Q: What is the target, and where does the binder sit on it?

A: The target is a DUF1059 domain-containing protein. The binder, a nanobody, is modelled against one of its strands and the neighboring helix.

Q: Here is the target sequence: MKSMTCKQLGGACDFEFQADTFEEIAELSKQHGMEMYQQQEPAHLDAMAKMQELMKDPAAMQVWYNNKKREFDES

And here is the starting nanobody: QVQLQESGGGLVQAGSSLRLACAATGSTDGIKRMGWYRQAPGKQRGMVAIISDGGNTNYADSVKGRFTISRDNAKNTVYLQMNSLKPEDTATYYCHAIQILSNRTSMRINSYWGQGTQVTVSS

The predicted pose of the binder on its target:
Amino acid sequence: MKSMTCKQLGGACDFEFQADTFEEIAELSKQHGMEMYQQQEPAHLDAMAKMQELMKDPAAMQVWYNNKKREFDES
Amino acid sequence: QVQLQESGGGLVQAGSSLRLACAATGSTDGIKRMGWYRQAPGKQRGMVAIISDGGNTNYADSVKGRFTISRDNAKNTVYLQMNSLKPEDTATYYCHAIQILSNRTSMRINSYWGQGTQVTVSS
Repeated sequence: MKSMTCKQLGGACDFEFQADTFEEIAELSKQHGMEMYQQQEPAHLDAMAKMQELMKDPAAMQVWYNNKKREFDES
Repeated sequence: QVQLQESGGGLVQAGSSLRLACAATGSTDGIKRMGWYRQAPGKQRGMVAIISDGGNTNYADSVKGRFTISRDNAKNTVYLQMNSLKPEDTATYYCHAIQILSNRTSMRINSYWGQGTQVTVSS
């Protein structure tokens, strides 16, 4: 069981996600992001806009993903 | 801790039906999804059908229209009704559950698997 925070994954807060795999961490992070979007929380909306810009470049998105998976694996 | 127990497998002829059941026991609060996966010899384990706690379902293309997943929330039990069975449906069928536990500052996801039940469909 390992953990990462919303901020570690490009979000805006210290909310913690706990899982055995990085793919499960990403699933929890997505659920949290959708909840923050529903609330129109300004810091998370800003973070989501930056992530959407990153996602326009598949190579940059792959680098980001690999770096976060490495952070999870080394934690 | 969540325990998953499958039942209902067996040997049947093509065209027959079977109904699988999977009961979740133990600390079952927070179960968000349950479903069925299958693995035939030499193949990867693959999704067959999943159902959320809200009742939304998703099926593998190979079983759409023949298999129906349902859930009894009061009993934490899911069922897989398998109609018009084909020899290619032969596999070990595994129950799977995803539990999400949360509080004000964190979320935790747990994944549980049953031991599997064999379904064999002869031509």

What holds them together?

A: Mostly the binder's CDR3 loop. With each chain numbered sequentially, not by an antibody scheme, binder T105, M107 and I109 form backbone hydrogen bonds along the target strand at E16 and Q18. Binder I100, M107 and I109 gather around target L28 on the helix, and R33 in CDR1 makes a salt bridge with target E27. All structures and changes in binding here are computed, not measured.

Q: Does S106N weaken or strengthen binding to the target?

A: It weakens predicted binding sharply. Binder S106 rests against target E16, but with asparagine there is no reliable pose, so the cause is unclear. The starting design remains the current lead.

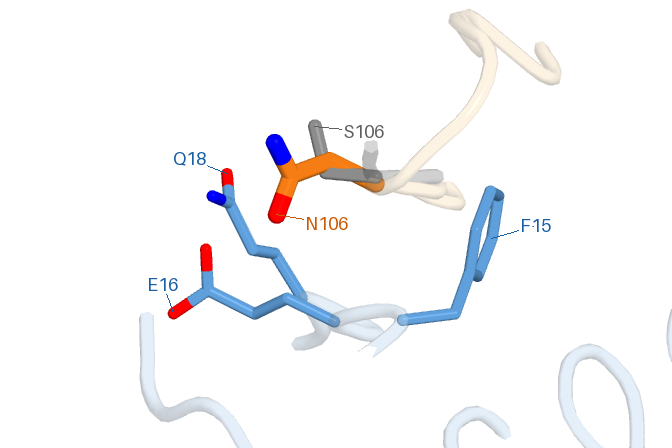
S106N is laid onto the earlier design's pose, with the old side chain gray, the new one orange, and target F15, E16 and Q18 blue. These views use one predicted model apiece and draw its polar contacts as dashes; the discussion ignores those that don't recur across predictions.

Q: Is the I100T variant a weaker or stronger partner for the target?

A: Weaker, the predictions suggest, so it is dropped. Binder I100 lies against target L28. Smaller, more polar threonine may cover that leucine less well, though the variant's placement is too uncertain to confirm this.

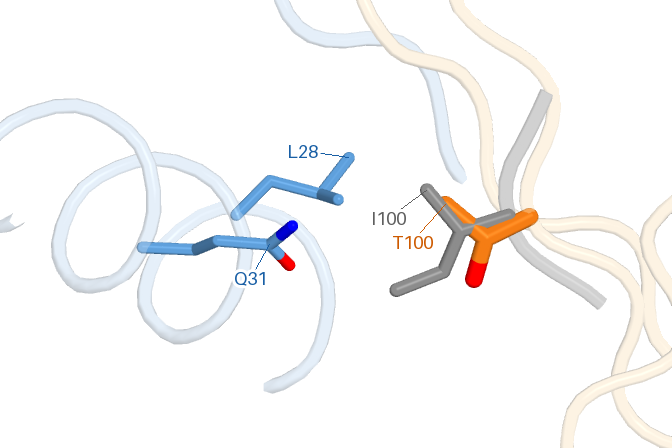
I100T is shown with target L28 and Q31.

Q: T105I: keep or toss, binding-wise?

A: Toss; predicted binding worsens. Binder T105 hydrogen-bonds to target E16 backbone to backbone, which isoleucine could also do in principle. The variant has no dependable pose, and the contacts leave the loss unexplained.

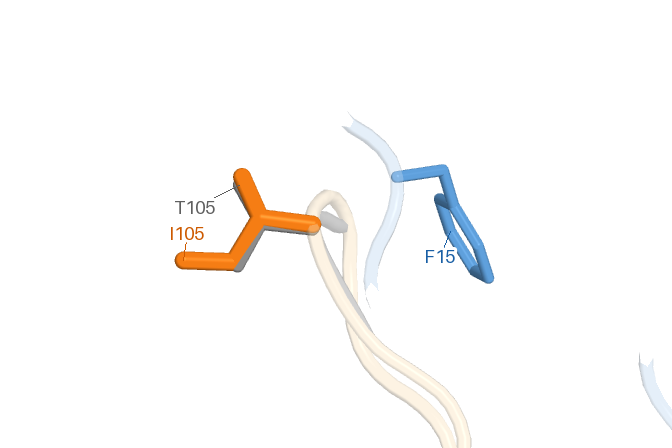
T105I is shown beside target F15.

Q: Does I109R hurt binding?

A: No, computed binding is essentially unchanged. Arginine keeps isoleucine's backbone bond to target Q18 and its packing against E24 and L28, loses A19, and adds salt bridges to E24 and E27. Meanwhile, binder R33 loses its own bridge to target E27, so gains and losses may cancel. The current lead keeps I109.

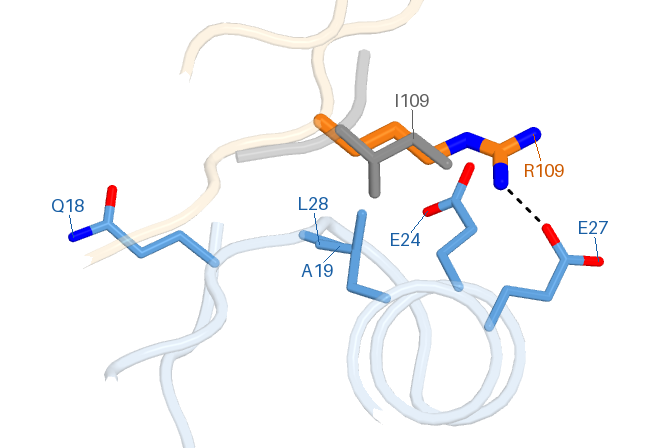
I109R is shown among target Q18, A19, E24, E27 and L28.

Q: After the R104F mutation, does binding go down?

A: Yes, it is predicted to fall steeply, so R104 stays. This binder arginine only grazes target F15, and the variant cannot be placed with confidence. Losing a positive charge near an acidic target might matter, but the contacts offer no explanation.

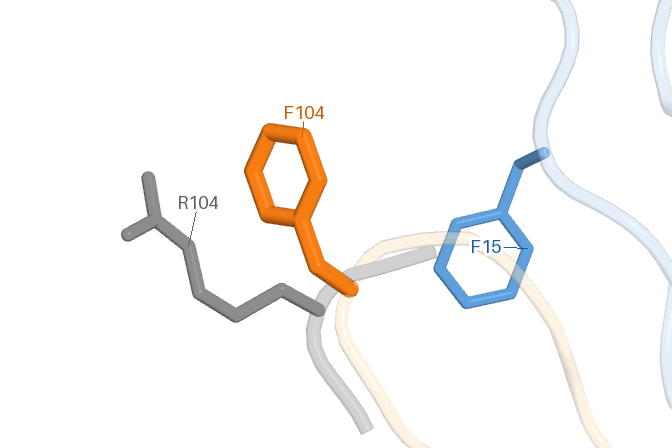
R104F is laid onto the earlier design's pose near target F15.

Q: Does S111K make this nanobody a better binder?

A: Yes, in the predictions it does. Binder S111 hardly reaches target E24, whereas lysine lies against target D20 and forms salt bridges with D20 and E24. A long, positive side chain seems to suit this acidic patch, even though binder I109 loses contact with target A19. This variant becomes the current lead.

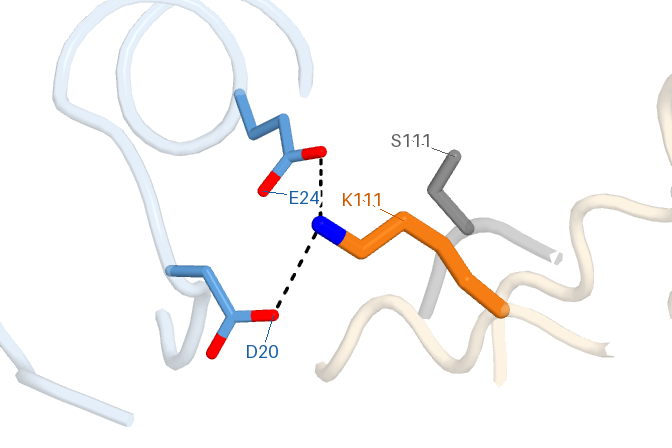
S111K is shown with target D20 and E24.

Q: Does I100F weaken or strengthen binding?

A: It strengthens modelled binding. Where isoleucine meets only target L28, the broader ring spreads across E27, L28 and Q31 on the helix. Binder K32 also gains a hydrogen bond to target Q31, while binder R108 leaves target M1. Fuller coverage of the helix probably accounts for the gain, and F100 joins K111 in the current lead.

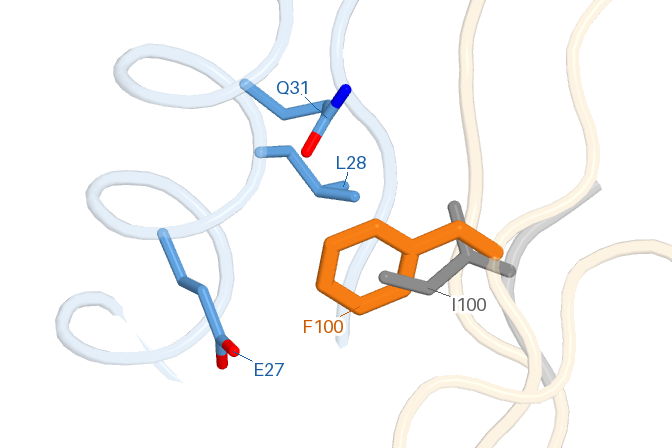
I100F is shown with target E27, L28 and Q31.

Q: Is the F100H variant a weaker or stronger partner?

A: Weaker, by prediction. Histidine still touches target E27 and L28 but not Q31, and binder K32 loses its hydrogen bond to that glutamine. A smaller, more polar ring apparently fits this surface less well, so F100 stays.

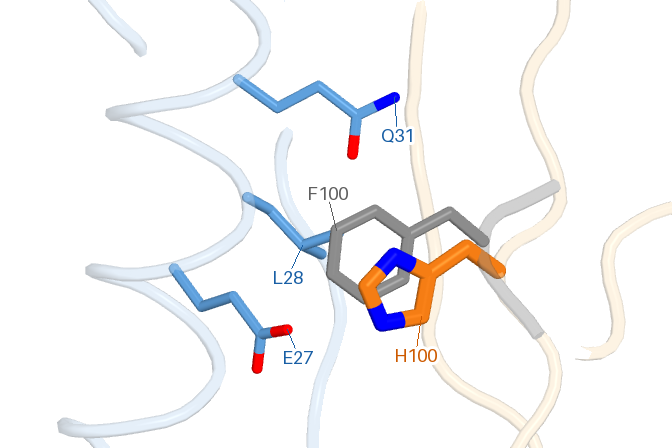
F100H is shown beside target E27, L28 and Q31.

Q: M107T: keep or toss?

A: Either; expected binding is about the same. Threonine retains methionine's backbone bonds to target E16 and Q18 and its packing against F15 and L28. It gives up target Q31, while binder R108 regains target M1. Methionine's extra reach seems dispensable, though the current lead retains it.

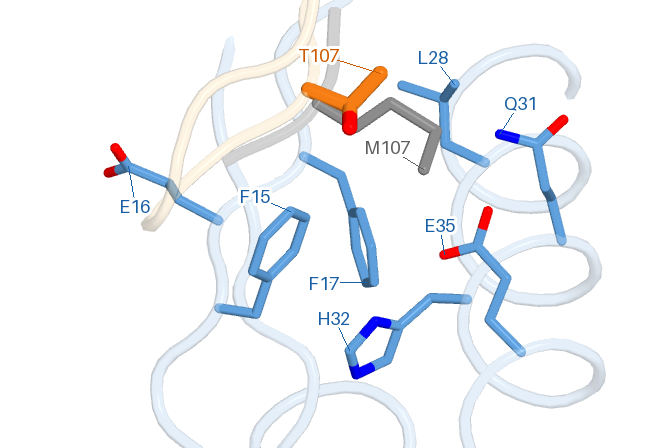
M107T is shown with target residues including F15, E16, L28 and Q31.

Q: Does I109F hurt binding?

A: No, it helps predicted binding greatly. Phenylalanine preserves the backbone bond to target Q18 and the contacts with E24 and L28, and extends to A19 and E27. Binder R108 also touches target M1 again. The ring plausibly fills the space between strand and helix better than isoleucine. The current lead now carries F100, F109 and K111.

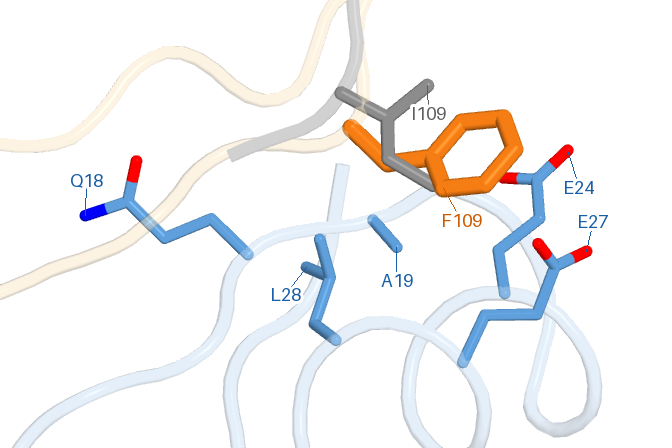
I109F is shown among target Q18, A19, E24, E27 and L28.

Q: After R108V, does binding go down?

A: No, it is computed to stay level. Valine leans on target M1 and Q18 just as arginine does, suggesting that this position needs neither charge nor length. The mutation is not carried forward.

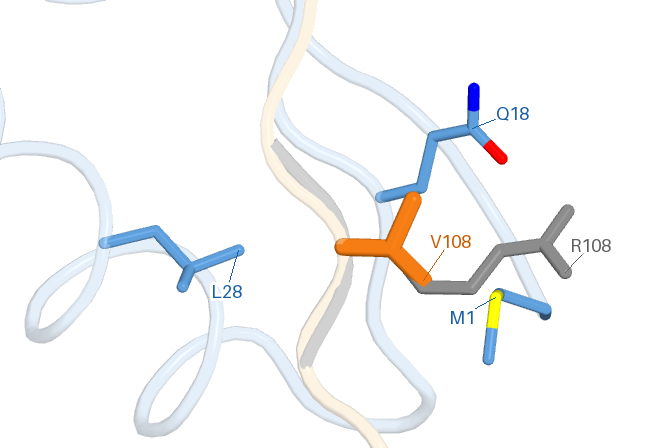
R108V is shown with target M1, Q18 and L28.

Q: Does R33Q make this a better binder?

A: No, it is predicted to be much the same. The salt bridge from binder R33 to target E27 disappears, and glutamine finds no lasting contact in its place. That bridge therefore seems to contribute little in the current lead, which stays as it is.

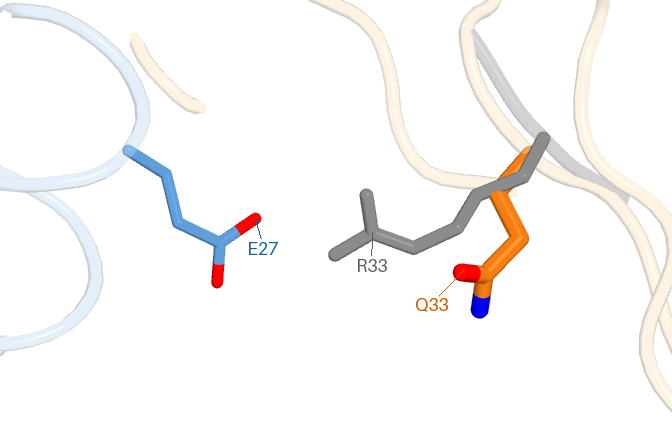
R33Q is shown near target E27.

Q: Does F109S weaken or strengthen binding?

A: It weakens modelled binding severely. Serine keeps the backbone bond to target Q18, touches A19 and E24, and adds a hydrogen bond to E24, but loses E27 and L28. Binder F100 also slips away from target Q31. The new polar bond apparently cannot replace the ring's packing, so F109 stays.

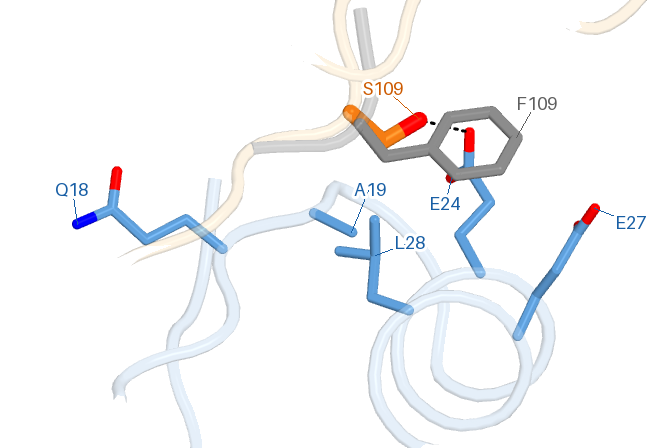
F109S is shown among target Q18, A19, E24, E27 and L28.

Q: Is the T105R variant a weaker or stronger partner?

A: Neither, according to the predictions. Arginine makes the same backbone bond to target E16 as threonine. Since isoleucine fared worse in the starting design, the position may prefer polar side chains, although the backgrounds differ. The current lead keeps T105.

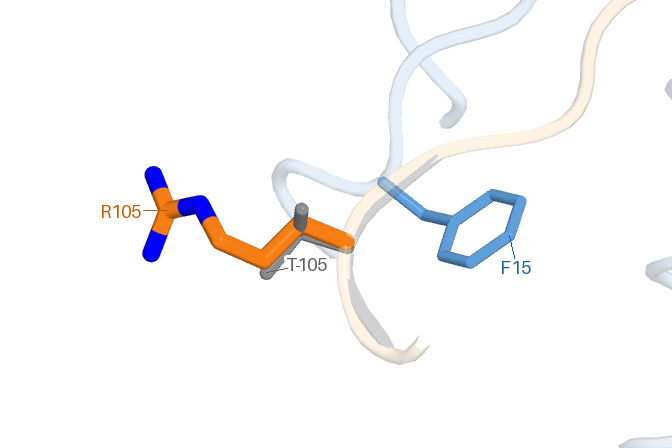
T105R is shown beside target F15.

Q: R33I: keep or toss?

A: Toss; predicted binding is far worse. Isoleucine cannot form arginine's salt bridge to target E27, and no trustworthy pose emerges. Yet glutamine gives up that bridge harmlessly, so the trouble more likely lies with isoleucine itself, whose branched, hydrophobic side chain might disturb the binder's loops.

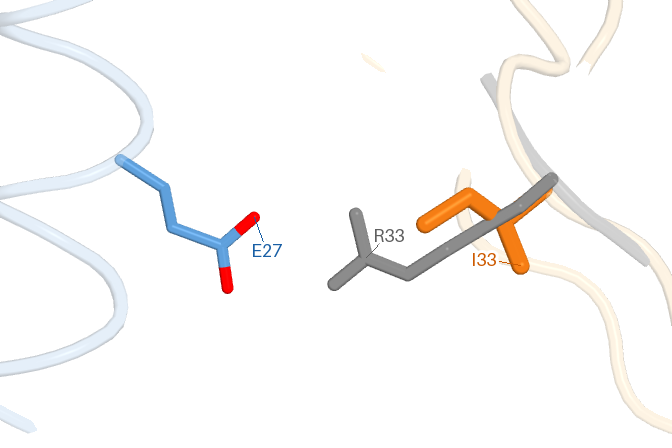
R33I is laid onto the earlier design's pose near target E27.

Q: Does K32R hurt binding?

A: Yes, it hurts computed binding badly. Binder K32 hydrogen-bonds to target Q31, while arginine holds no stable contact. Binder M107 picks up target H32, but binder R33 and K111 lose their bridges to target E27 and D20, respectively, and binder R108 leaves target M1. Despite the unchanged charge, the bulkier group seems to shift the interface. K32 stays.

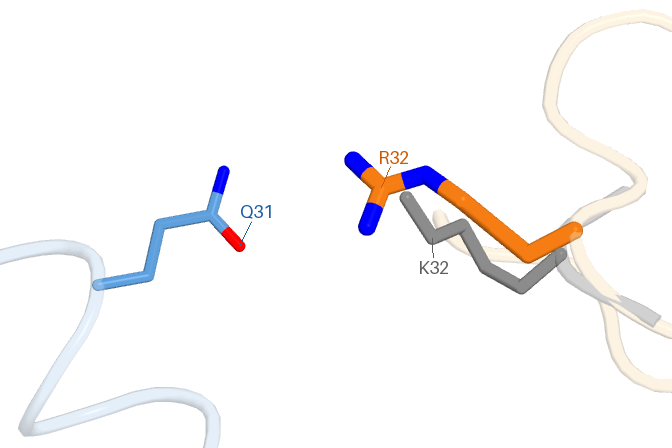
K32R is shown near target Q31, with the old binder laid onto the new pose.

Q: After S106T, does binding go down?

A: No, it stays level in the predictions. Threonine sits against target E16 as serine does, so its added methyl group appears to be accommodated without benefit. The current lead is unchanged.

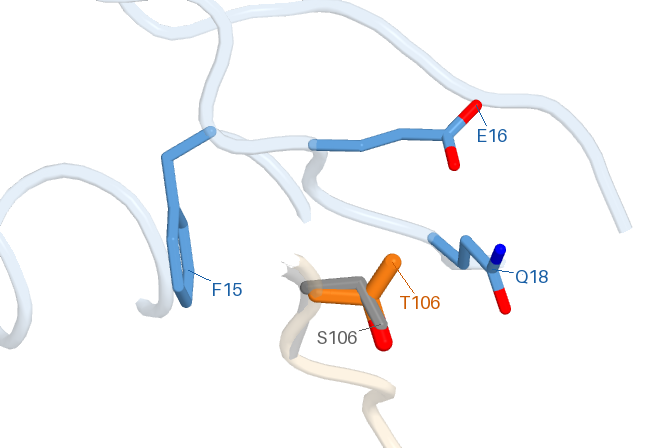
S106T is shown with target F15, E16 and Q18.

Q: Does S106N, now made in the current lead, give a better binder?

A: No, predicted binding is about the same, and S106 stays. Asparagine keeps serine's contact with target E16. The same mutation is very costly in the starting design, so perhaps the interface with F100, F109 and K111 absorbs a change that the original cannot.

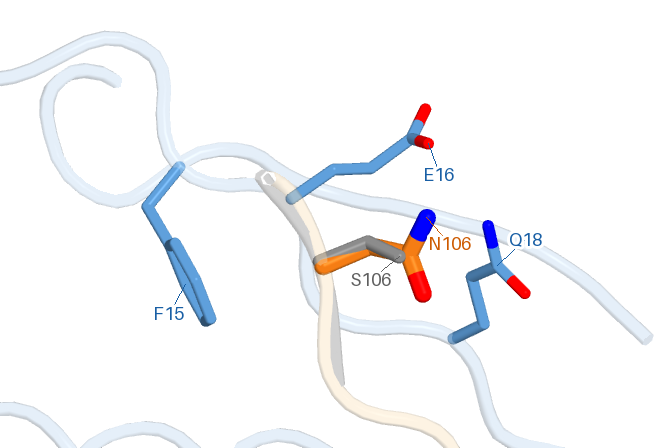
S106N is shown beside target F15, E16 and Q18.

Q: Does F109W weaken or strengthen binding?

A: It weakens predicted binding greatly. Binder F109 bonds to the backbone of target Q18 and nestles against A19, E24, E27 and L28, whereas the tryptophan variant has no convincing pose. The larger ring may simply not fit, so F109 stays.

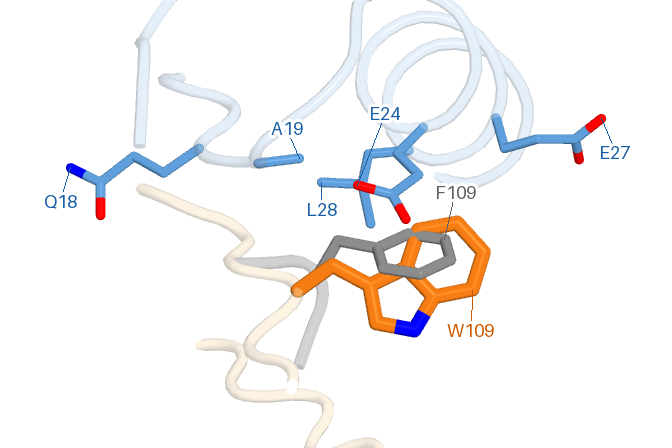
F109W is shown among target Q18, A19, E24, E27 and L28.

Q: Which design comes out best overall?

A: The one combining I100F, I109F and S111K. It is predicted to bind far better than the start, and its interface is modelled with confidence. Its sequence is: QVQLQESGGGLVQAGSSLRLACAATGSTDGIKRMGWYRQAPGKQRGMVAIISDGGNTNYADSVKGRFTISRDNAKNTVYLQMNSLKPEDTATYYCHAIQFLSNRTSMRFNKYWGQGTQVTVSS

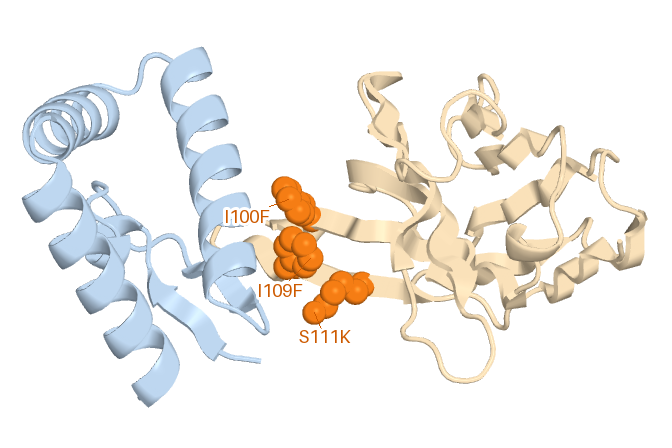
The whole final complex is shown with the target pale blue, the binder pale orange, and the side chains that differ from the start as orange spheres.

Q: What does this target want from a binder?

A: The predictions favor a CDR3 that pairs with the target strand at E16 and Q18 through the backbone of binder positions 105, 107 and 109, while covering the helix around target L28. They favor phenylalanine at binder positions 100 and 109, lysine at 111 facing target D20 and E24, and lysine at 32 reaching target Q31.

Other binder positions have some freedom. Taken singly, threonine at 107, valine at 108, arginine at 105 and glutamine at 33 leave predicted binding level. So do threonine and asparagine at 106, though asparagine is tolerated only in the improved design.

The predictions argue against smaller, more polar residues at binder position 100, and against either tiny serine or bulky tryptophan at 109. They also disfavor isoleucine at 33 or 105, phenylalanine at 104, and even the seemingly conservative arginine at 32.